Scientist: What surface does this small binder cover on its target, a putative deoxyribonuclease from Desulfosporosinus sp. I2?

Target: MDFSSRYINEKKQQIEIFDFICEHAKNKIMTVHCKKAEIELVETLTTHKNKKVILHWYSGDQFWLEQFLQLGCYFSINSNMISSIKGREIIFNLPLNRILIESDGPFSRINNKKFTCDLLYKIYENLKQLLQNENMEEIIANNFIRLAE

Starting binder: GRTLAAALPVAFVPSDTDDDKPSVIVVLESSSNPEAARRVSSANKAAVRALRRGDSSETIKKPLRKLFEAIDEAEAEDSDSIFIGVVNLPS

The two are predicted to dock like this:
Amino acid sequence: MDFSSRYINEKKQQIEIFDFICEHAKNKIMTVHCKKAEIELVETLTTHKNKKVILHWYSGDQFWLEQFLQLGCYFSINSNMISSIKGREIIFNLPLNRILIESDGPFSRINNKKFTCDLLYKIYENLKQLLQNENMEEIIANNFIRLAE
Amino acid sequence: GRTLAAALPVAFVPSDTDDDKPSVIVVLESSSNPEAARRVSSANKAAVRALRRGDSSETIKKPLRKLFEAIDEAEAEDSDSIFIGVVNLPS
């Protein structure tokens, strides 16, 4: 079995399927986990002009951060980002109007109503302390409203 | 409260424990129509299964089209419904 051929085909298929998703989800909210595929992600989003894109747990460099901001992307912050040195650096380089939050567990209004309340409260409190901003709930709520428009 | 948690912009379910596997996950937001939510969940499960089996791109696109149709229908029936797609692009 040729591993190199299999890996190449899987990457090509992933790009093709993501391109298809972007073409058909232009007005839908997507959260994207991009791991070492920033070039492909930027190219595909530029082609299809998806407006409602959230970068989950961004861990890349400042150059790609700026590219995603130019595309209009939002960034969801989790507990791991707040507690790590690199994560905090990324958060400090984000404009407040592009920050969203996420939990470490499953998210769904149906599935997560009680499960996520305590986790969300804790993430908000840690983020408010990090950024020294007591208004983070209102800021993030407004960000999501703007995203979902 | 529960309403506050539902109104907070929690945009994500974390990827599963295998970062190397491609996935498309639809996170269902609150909907007053449980049957519409079930249709979206069913279509999403079919798409994820096809991706993880390594089916052809054309085979994977069929359940994806059904997923987008189901989301469109759910949003039309309940303008307060919010569906968030999760896409994992492994290296």

Colleague: It covers a helix face bearing the target's Ile17, Phe18, Phe20 and Ile21, flanked by Glu16 and Lys28, plus the strand from Ile29 to His33. The binder's second helix lies against that face, and its second strand pairs with the target's strand. All structures and binding effects here come from prediction, not laboratory measurement.

Scientist: The first round edits the binder's strands: valine in place of Leu28, methionine in place of Glu29 and of Leu89, and isoleucine in place of Val86. How does it rank?

Colleague: About level, so the start remains the running best. Positions 28 and 29 have little contact to lose, and Ile86 still meets the target's Thr31. Met89 keeps the target's Phe18 and Cys34, trading Val32 and Leu41 for Ala37.

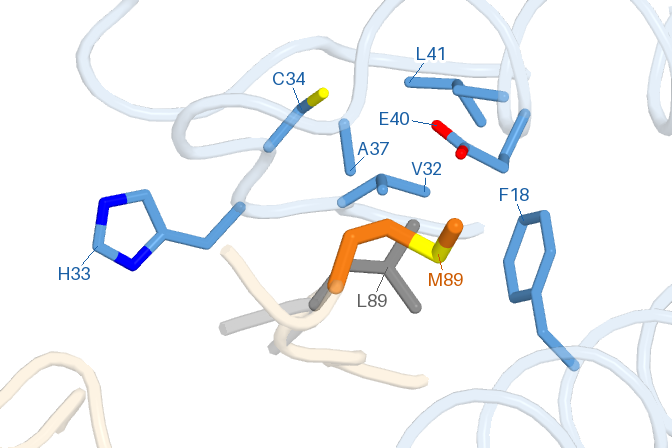
Methionine in place of Leu89 near the target's Phe18, Cys34 and Ala37, with the old side chain gray, the new orange and target residues blue. These views use one predicted model apiece and draw its polar contacts as dashes; the text counts only contacts that most of the models share.

Scientist: What about isoleucine in place of Gly85, in the second strand?

Colleague: It ranks higher and becomes the running best. Glycine offers only backbone hydrogen bonds to the target's Ile29 and Thr31. Isoleucine keeps those and adds side-chain contact with the target's Lys28 and Met30. Its branched shape also suits a strand, so it probably supports the pairing while burying nonpolar surface.

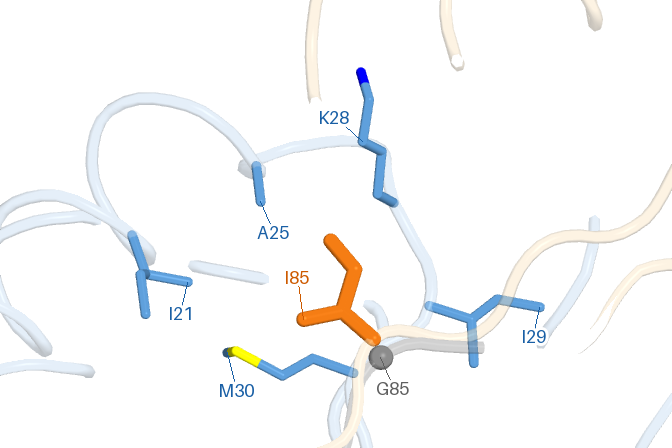
Isoleucine in place of Gly85, with the target's Lys28, Ile29 and Met30.

Scientist: And glutamate in place of Ser31, in a loop?

Colleague: The ranking hardly moves. Neither side chain holds a lasting contact with the target, so the added charge apparently finds no partner.

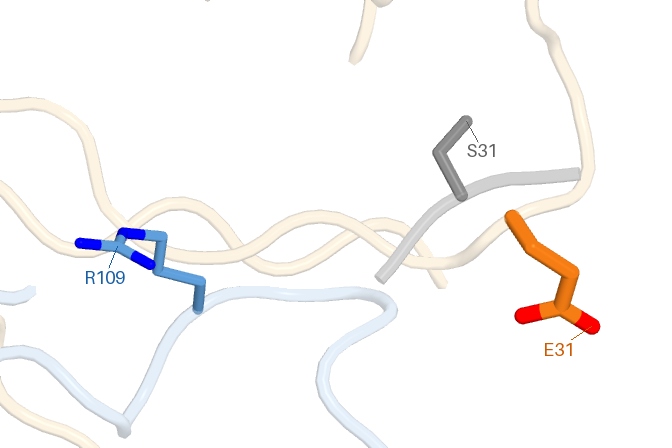
Glutamate in place of Ser31, with the target's Arg109.

Scientist: How does asparagine fare in place of Ser91, at the chain's end?

Colleague: It makes little difference. Serine touches the target's Lys35 and Lys36 and forms a backbone hydrogen bond with Lys35. Asparagine keeps the Lys36 contact and bonds to that residue's backbone instead, seemingly an even trade.

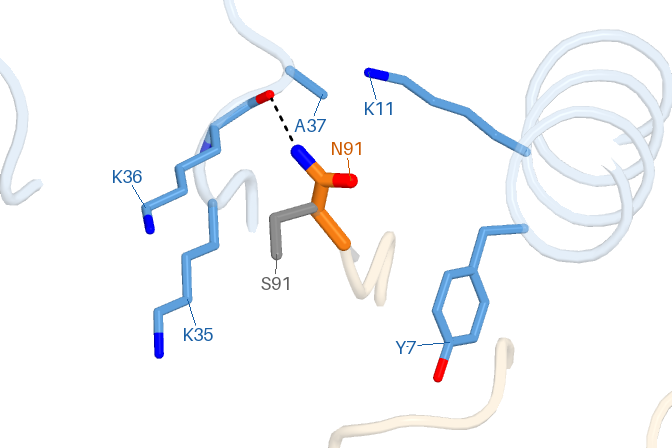
Asparagine in place of Ser91, with the target's Lys35 and Lys36.

Scientist: What does glutamate do in place of Asp20, in a loop?

Colleague: The calculation has no real preference. Aspartate has no stable partner, and the longer acid only grazes the target's Gln14.

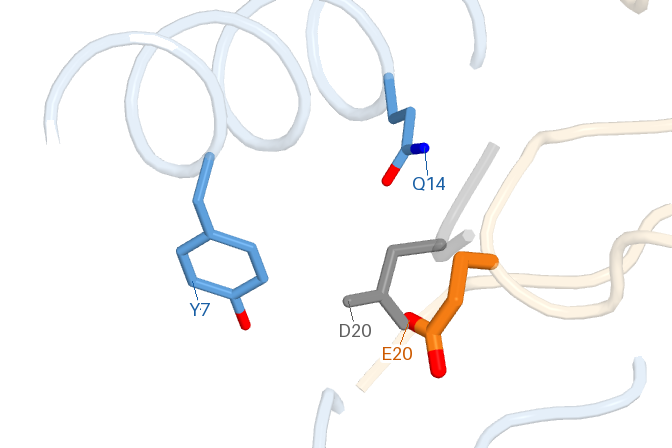
Glutamate in place of Asp20, with the target's Tyr7 and Gln14.

Scientist: Take isoleucine in place of Leu51, glutamate in place of Asp55, arginine in place of Leu64 and glutamine in place of Asn88.

Colleague: That set ranks far worse and is dropped. The binder shifts, although Ile51 gains contact with the target's Ile17, Glu55 keeps a backbone hydrogen bond to its Gln13, and Gln88 bonds to its His33. Arg64, in the second helix, still meets the target's Phe20, but brings charge to a nonpolar face that suits leucine. That is a plausible cause, though no edit is isolated.

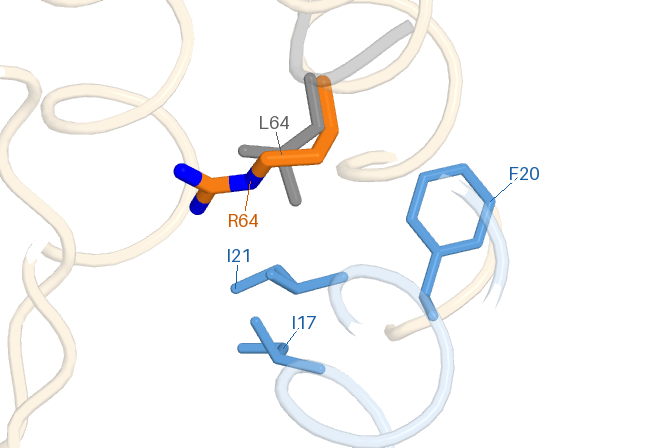
Arginine in place of Leu64, with the target's Ile17, Phe20 and Ile21.

Scientist: And arginine in place of Leu51, in the first helix?

Colleague: It ties with the running best. Leucine skims the target's Ile17 and arginine skims its Gln14, so this position seems peripheral enough to tolerate charge.

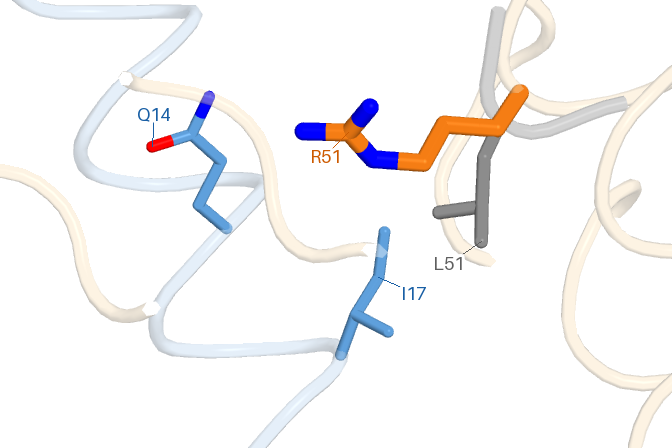
Arginine in place of Leu51, with the target's Gln14 and Ile17.

Scientist: What of glutamine in place of Lys21, aspartate in place of Ser57, arginine in place of Lys61 and asparagine in place of Leu89?

Colleague: Together they are expected to hurt, and none is kept. The binder moves, and polar Asn89 loses leucine's contacts with the target's Phe18, Val32 and Leu41, along with its backbone pairing. In the second helix, Asp57 replaces a hydrogen bond to the target's Glu16 with a like charge. Either could be costly. Arg61 also loses the target's Ile17, while position 21 stays unengaged.

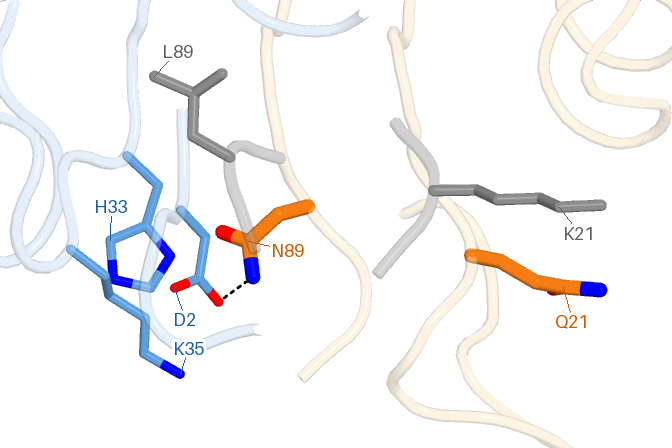
Asparagine in place of Leu89 and glutamine in place of Lys21, with the old binder overlaid on the new pose and the target's Asp2, His33 and Lys35.

Scientist: Does tyrosine in place of Val13, in a loop, change anything?

Colleague: The rank stays much the same. Both residues rest against the target's His56, and the larger ring finds no additional partner.

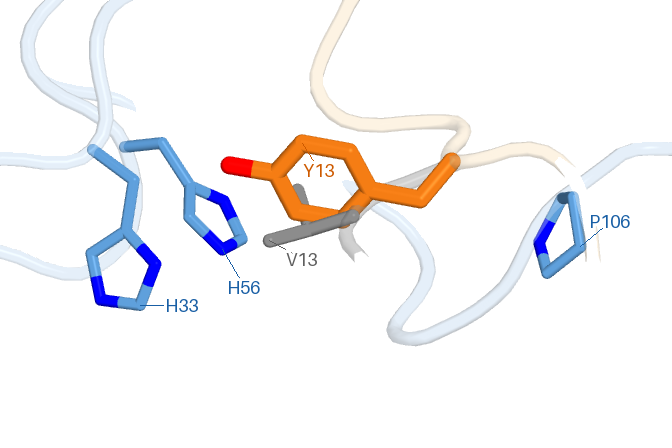
Tyrosine in place of Val13, with the target's His33, His56 and Pro106.

Scientist: Consider threonine in place of Val13, leucine in place of Asp20 and of Phe68, and aspartate in place of Ser31.

Colleague: This round comes out even. Thr13 loses the target's His56, and positions 20 and 31 contribute little. In the second helix, Leu68 keeps the target's His24 but gives up Ile21, Ala25 and Lys28. The binder resettles, and new loop contacts with the target's His56, Phe107 and Leu120 may compensate.

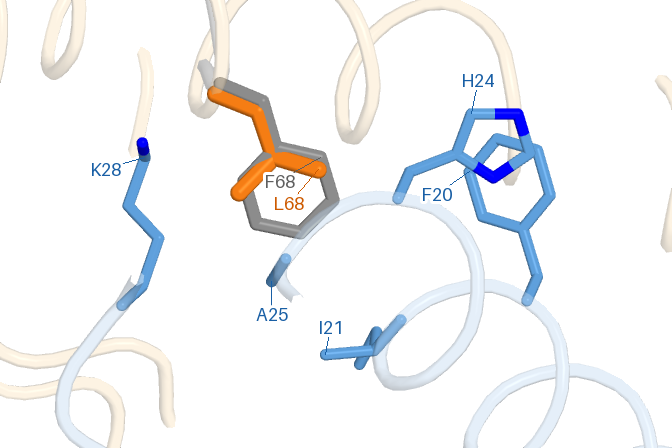
Leucine in place of Phe68, with the target's Ile21, His24, Ala25 and Lys28.

Scientist: How about these loop edits: alanine in place of Val13, leucine in place of Asp20, serine in place of Lys21 and valine in place of Pro90?

Colleague: They are neither favored nor disfavored. Ala13 leaves the target's His56 and brushes its loop from Ser103 to Pro106, while positions 20 and 21 stay free. Val90 exchanges proline's packing against the target's Gln14 for a backbone hydrogen bond to it. These loops appear permissive.

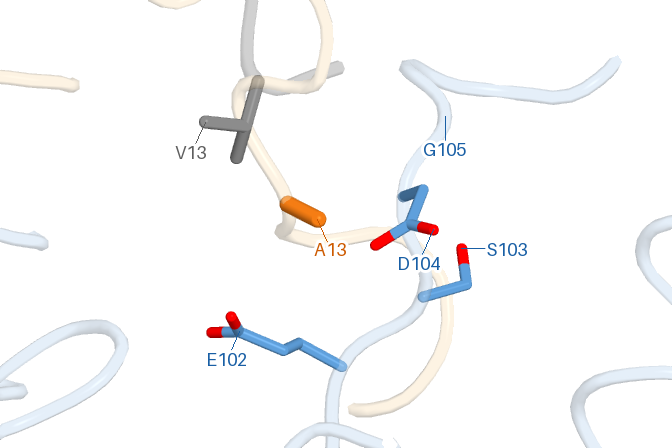
Alanine in place of Val13, with the old binder overlaid on the new pose and the target's Ser103, Asp104 and Gly105.

Scientist: And methionine in place of Leu89, on its own?

Colleague: No appreciable change is predicted. Methionine loses the target's Val32 and Leu41 but retains Phe18 and the backbone bonds to His33 and Lys35, which may be enough.

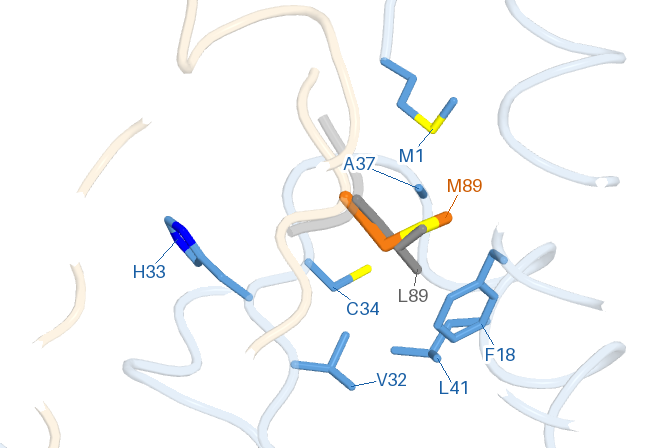
Methionine in place of Leu89, with the target's Phe18, Val32, His33 and Leu41.

Scientist: What happens with glutamine in place of Lys61, in the second helix?

Colleague: It ranks alongside the running best. Lysine touches the target's Ile17 and Phe20, and glutamine keeps only Phe20. The binder repositions, loosening contacts at its Leu89 while its Leu51 reaches the target's Ile17. Positive charge seems dispensable here.

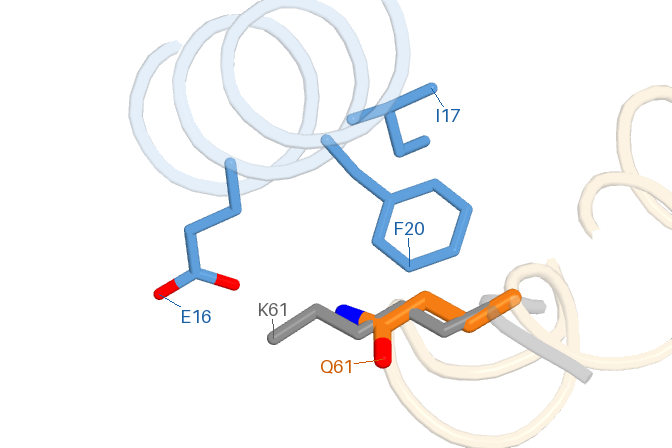
Glutamine in place of Lys61, with the target's Glu16, Ile17 and Phe20.

Scientist: And asparagine in place of Lys21, in a loop?

Colleague: The standing is essentially unchanged. Neither residue engages the target consistently, so removing the charge probably costs nothing.

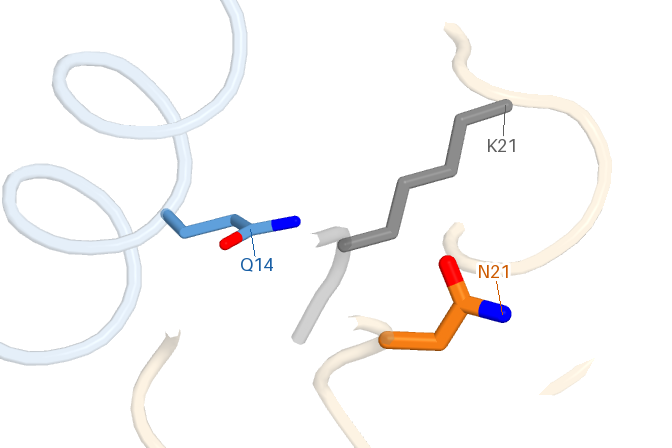
Asparagine in place of Lys21, with the target's Gln14.

Scientist: What about glutamine in place of Ala5, methionine in place of Asp20, alanine in place of Ile82 and phenylalanine in place of Leu89?

Colleague: The combination ranks no better or worse. Ala82, in the second strand, loses the target's Phe144, but Gln5 reaches that residue and Ile145 from a loop, perhaps compensating. Met20 has no partner. Phe89 keeps the target's Phe18 and adds Gln14, while losing Val32, Leu41 and the backbone bond to Lys35.

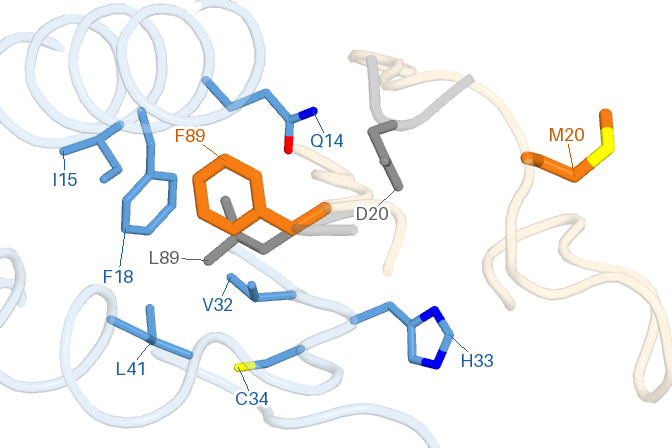
Phenylalanine in place of Leu89 and methionine in place of Asp20, with the target's Gln14, Phe18, Val32 and Leu41.

Scientist: Take leucine in place of Glu29 and of Phe83, threonine in place of Ser56 and glutamate in place of Ser57.

Colleague: The calculation disfavors this set, so it is discarded. Positions 29, 56 and 83 make only glancing contact. Glu57 loses serine's hydrogen bond and puts negative charge beside the target's Glu16. Aspartate here also came with a lower rank, which suggests repulsion, though neither acid appears alone.

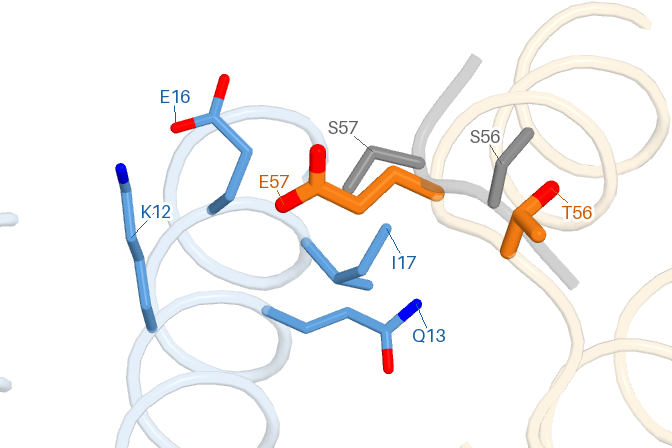
Glutamate in place of Ser57 and threonine in place of Ser56, with the target's Gln13 and Glu16.

Scientist: And these loop edits: asparagine in place of Phe12, glutamate in place of Asp16, phenylalanine in place of Pro22 and asparagine in place of Ser91?

Colleague: They rank better, and all carry into the running best. Proline touches only the target's Gln14, whereas Phe22 also reaches its Ile17, Phe18 and Ile21 as the binder adjusts. The binder's Asn12 and Glu16 lose only faint contacts, and its Asn91, neutral on its own, stays beside the target's Lys35 and Lys36. The ring covering nonpolar surface is the likeliest explanation, but it is not isolated.

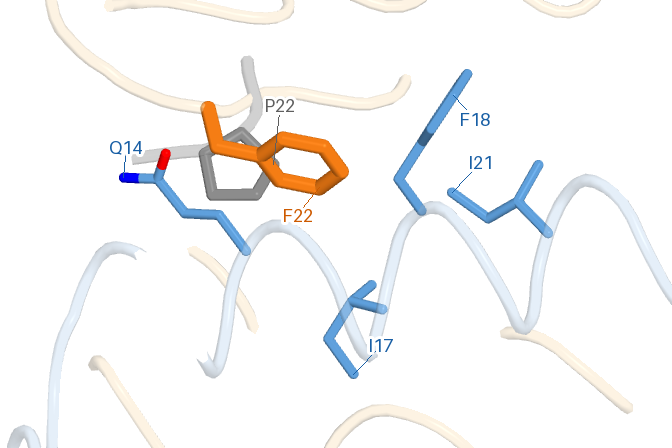
Phenylalanine in place of Pro22, with the target's Gln14, Ile17, Phe18 and Ile21.

Scientist: Which design is best overall?

Colleague: That one, combining Ile85 with Asn12, Glu16, Phe22 and Asn91. It ranks far higher than the start, with a confidently predicted interface.

Final binder: GRTLAAALPVANVPSETDDDKFSVIVVLESSSNPEAARRVSSANKAAVRALRRGDSSETIKKPLRKLFEAIDEAEAEDSDSIFIIVVNLPN

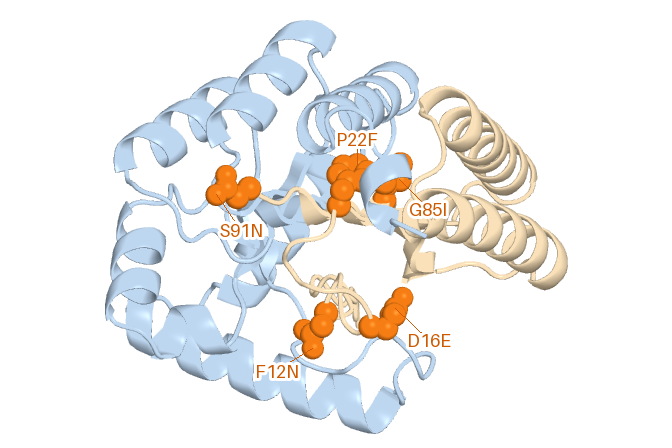
The final complex, with the target pale blue, the binder pale orange and side chains that differ from the start as orange spheres.

Scientist: So what does this target want from a binder?

Colleague: The predictions favor nonpolar cover for its helix face, supplied here by the binder's Phe22, Ile60, Leu64 and Phe68. They also favor strand pairing through binder positions 85, 87 and 89. A branched hydrophobic residue at 85, against the target's Met30, has the clearest support. Val87 meets the target's Phe18, as do leucine, methionine or phenylalanine at 89.

At the edges, the best design keeps its small, uncharged Ser57 bonded to the target's Glu16, and its Asp72 paired with the target's Lys28. Binder positions 13, 20, 21 and 31 tolerate variety. With the caveat that these edits come in groups, the predictions argue against an acid at 57, arginine at 64 and a small polar residue at 89.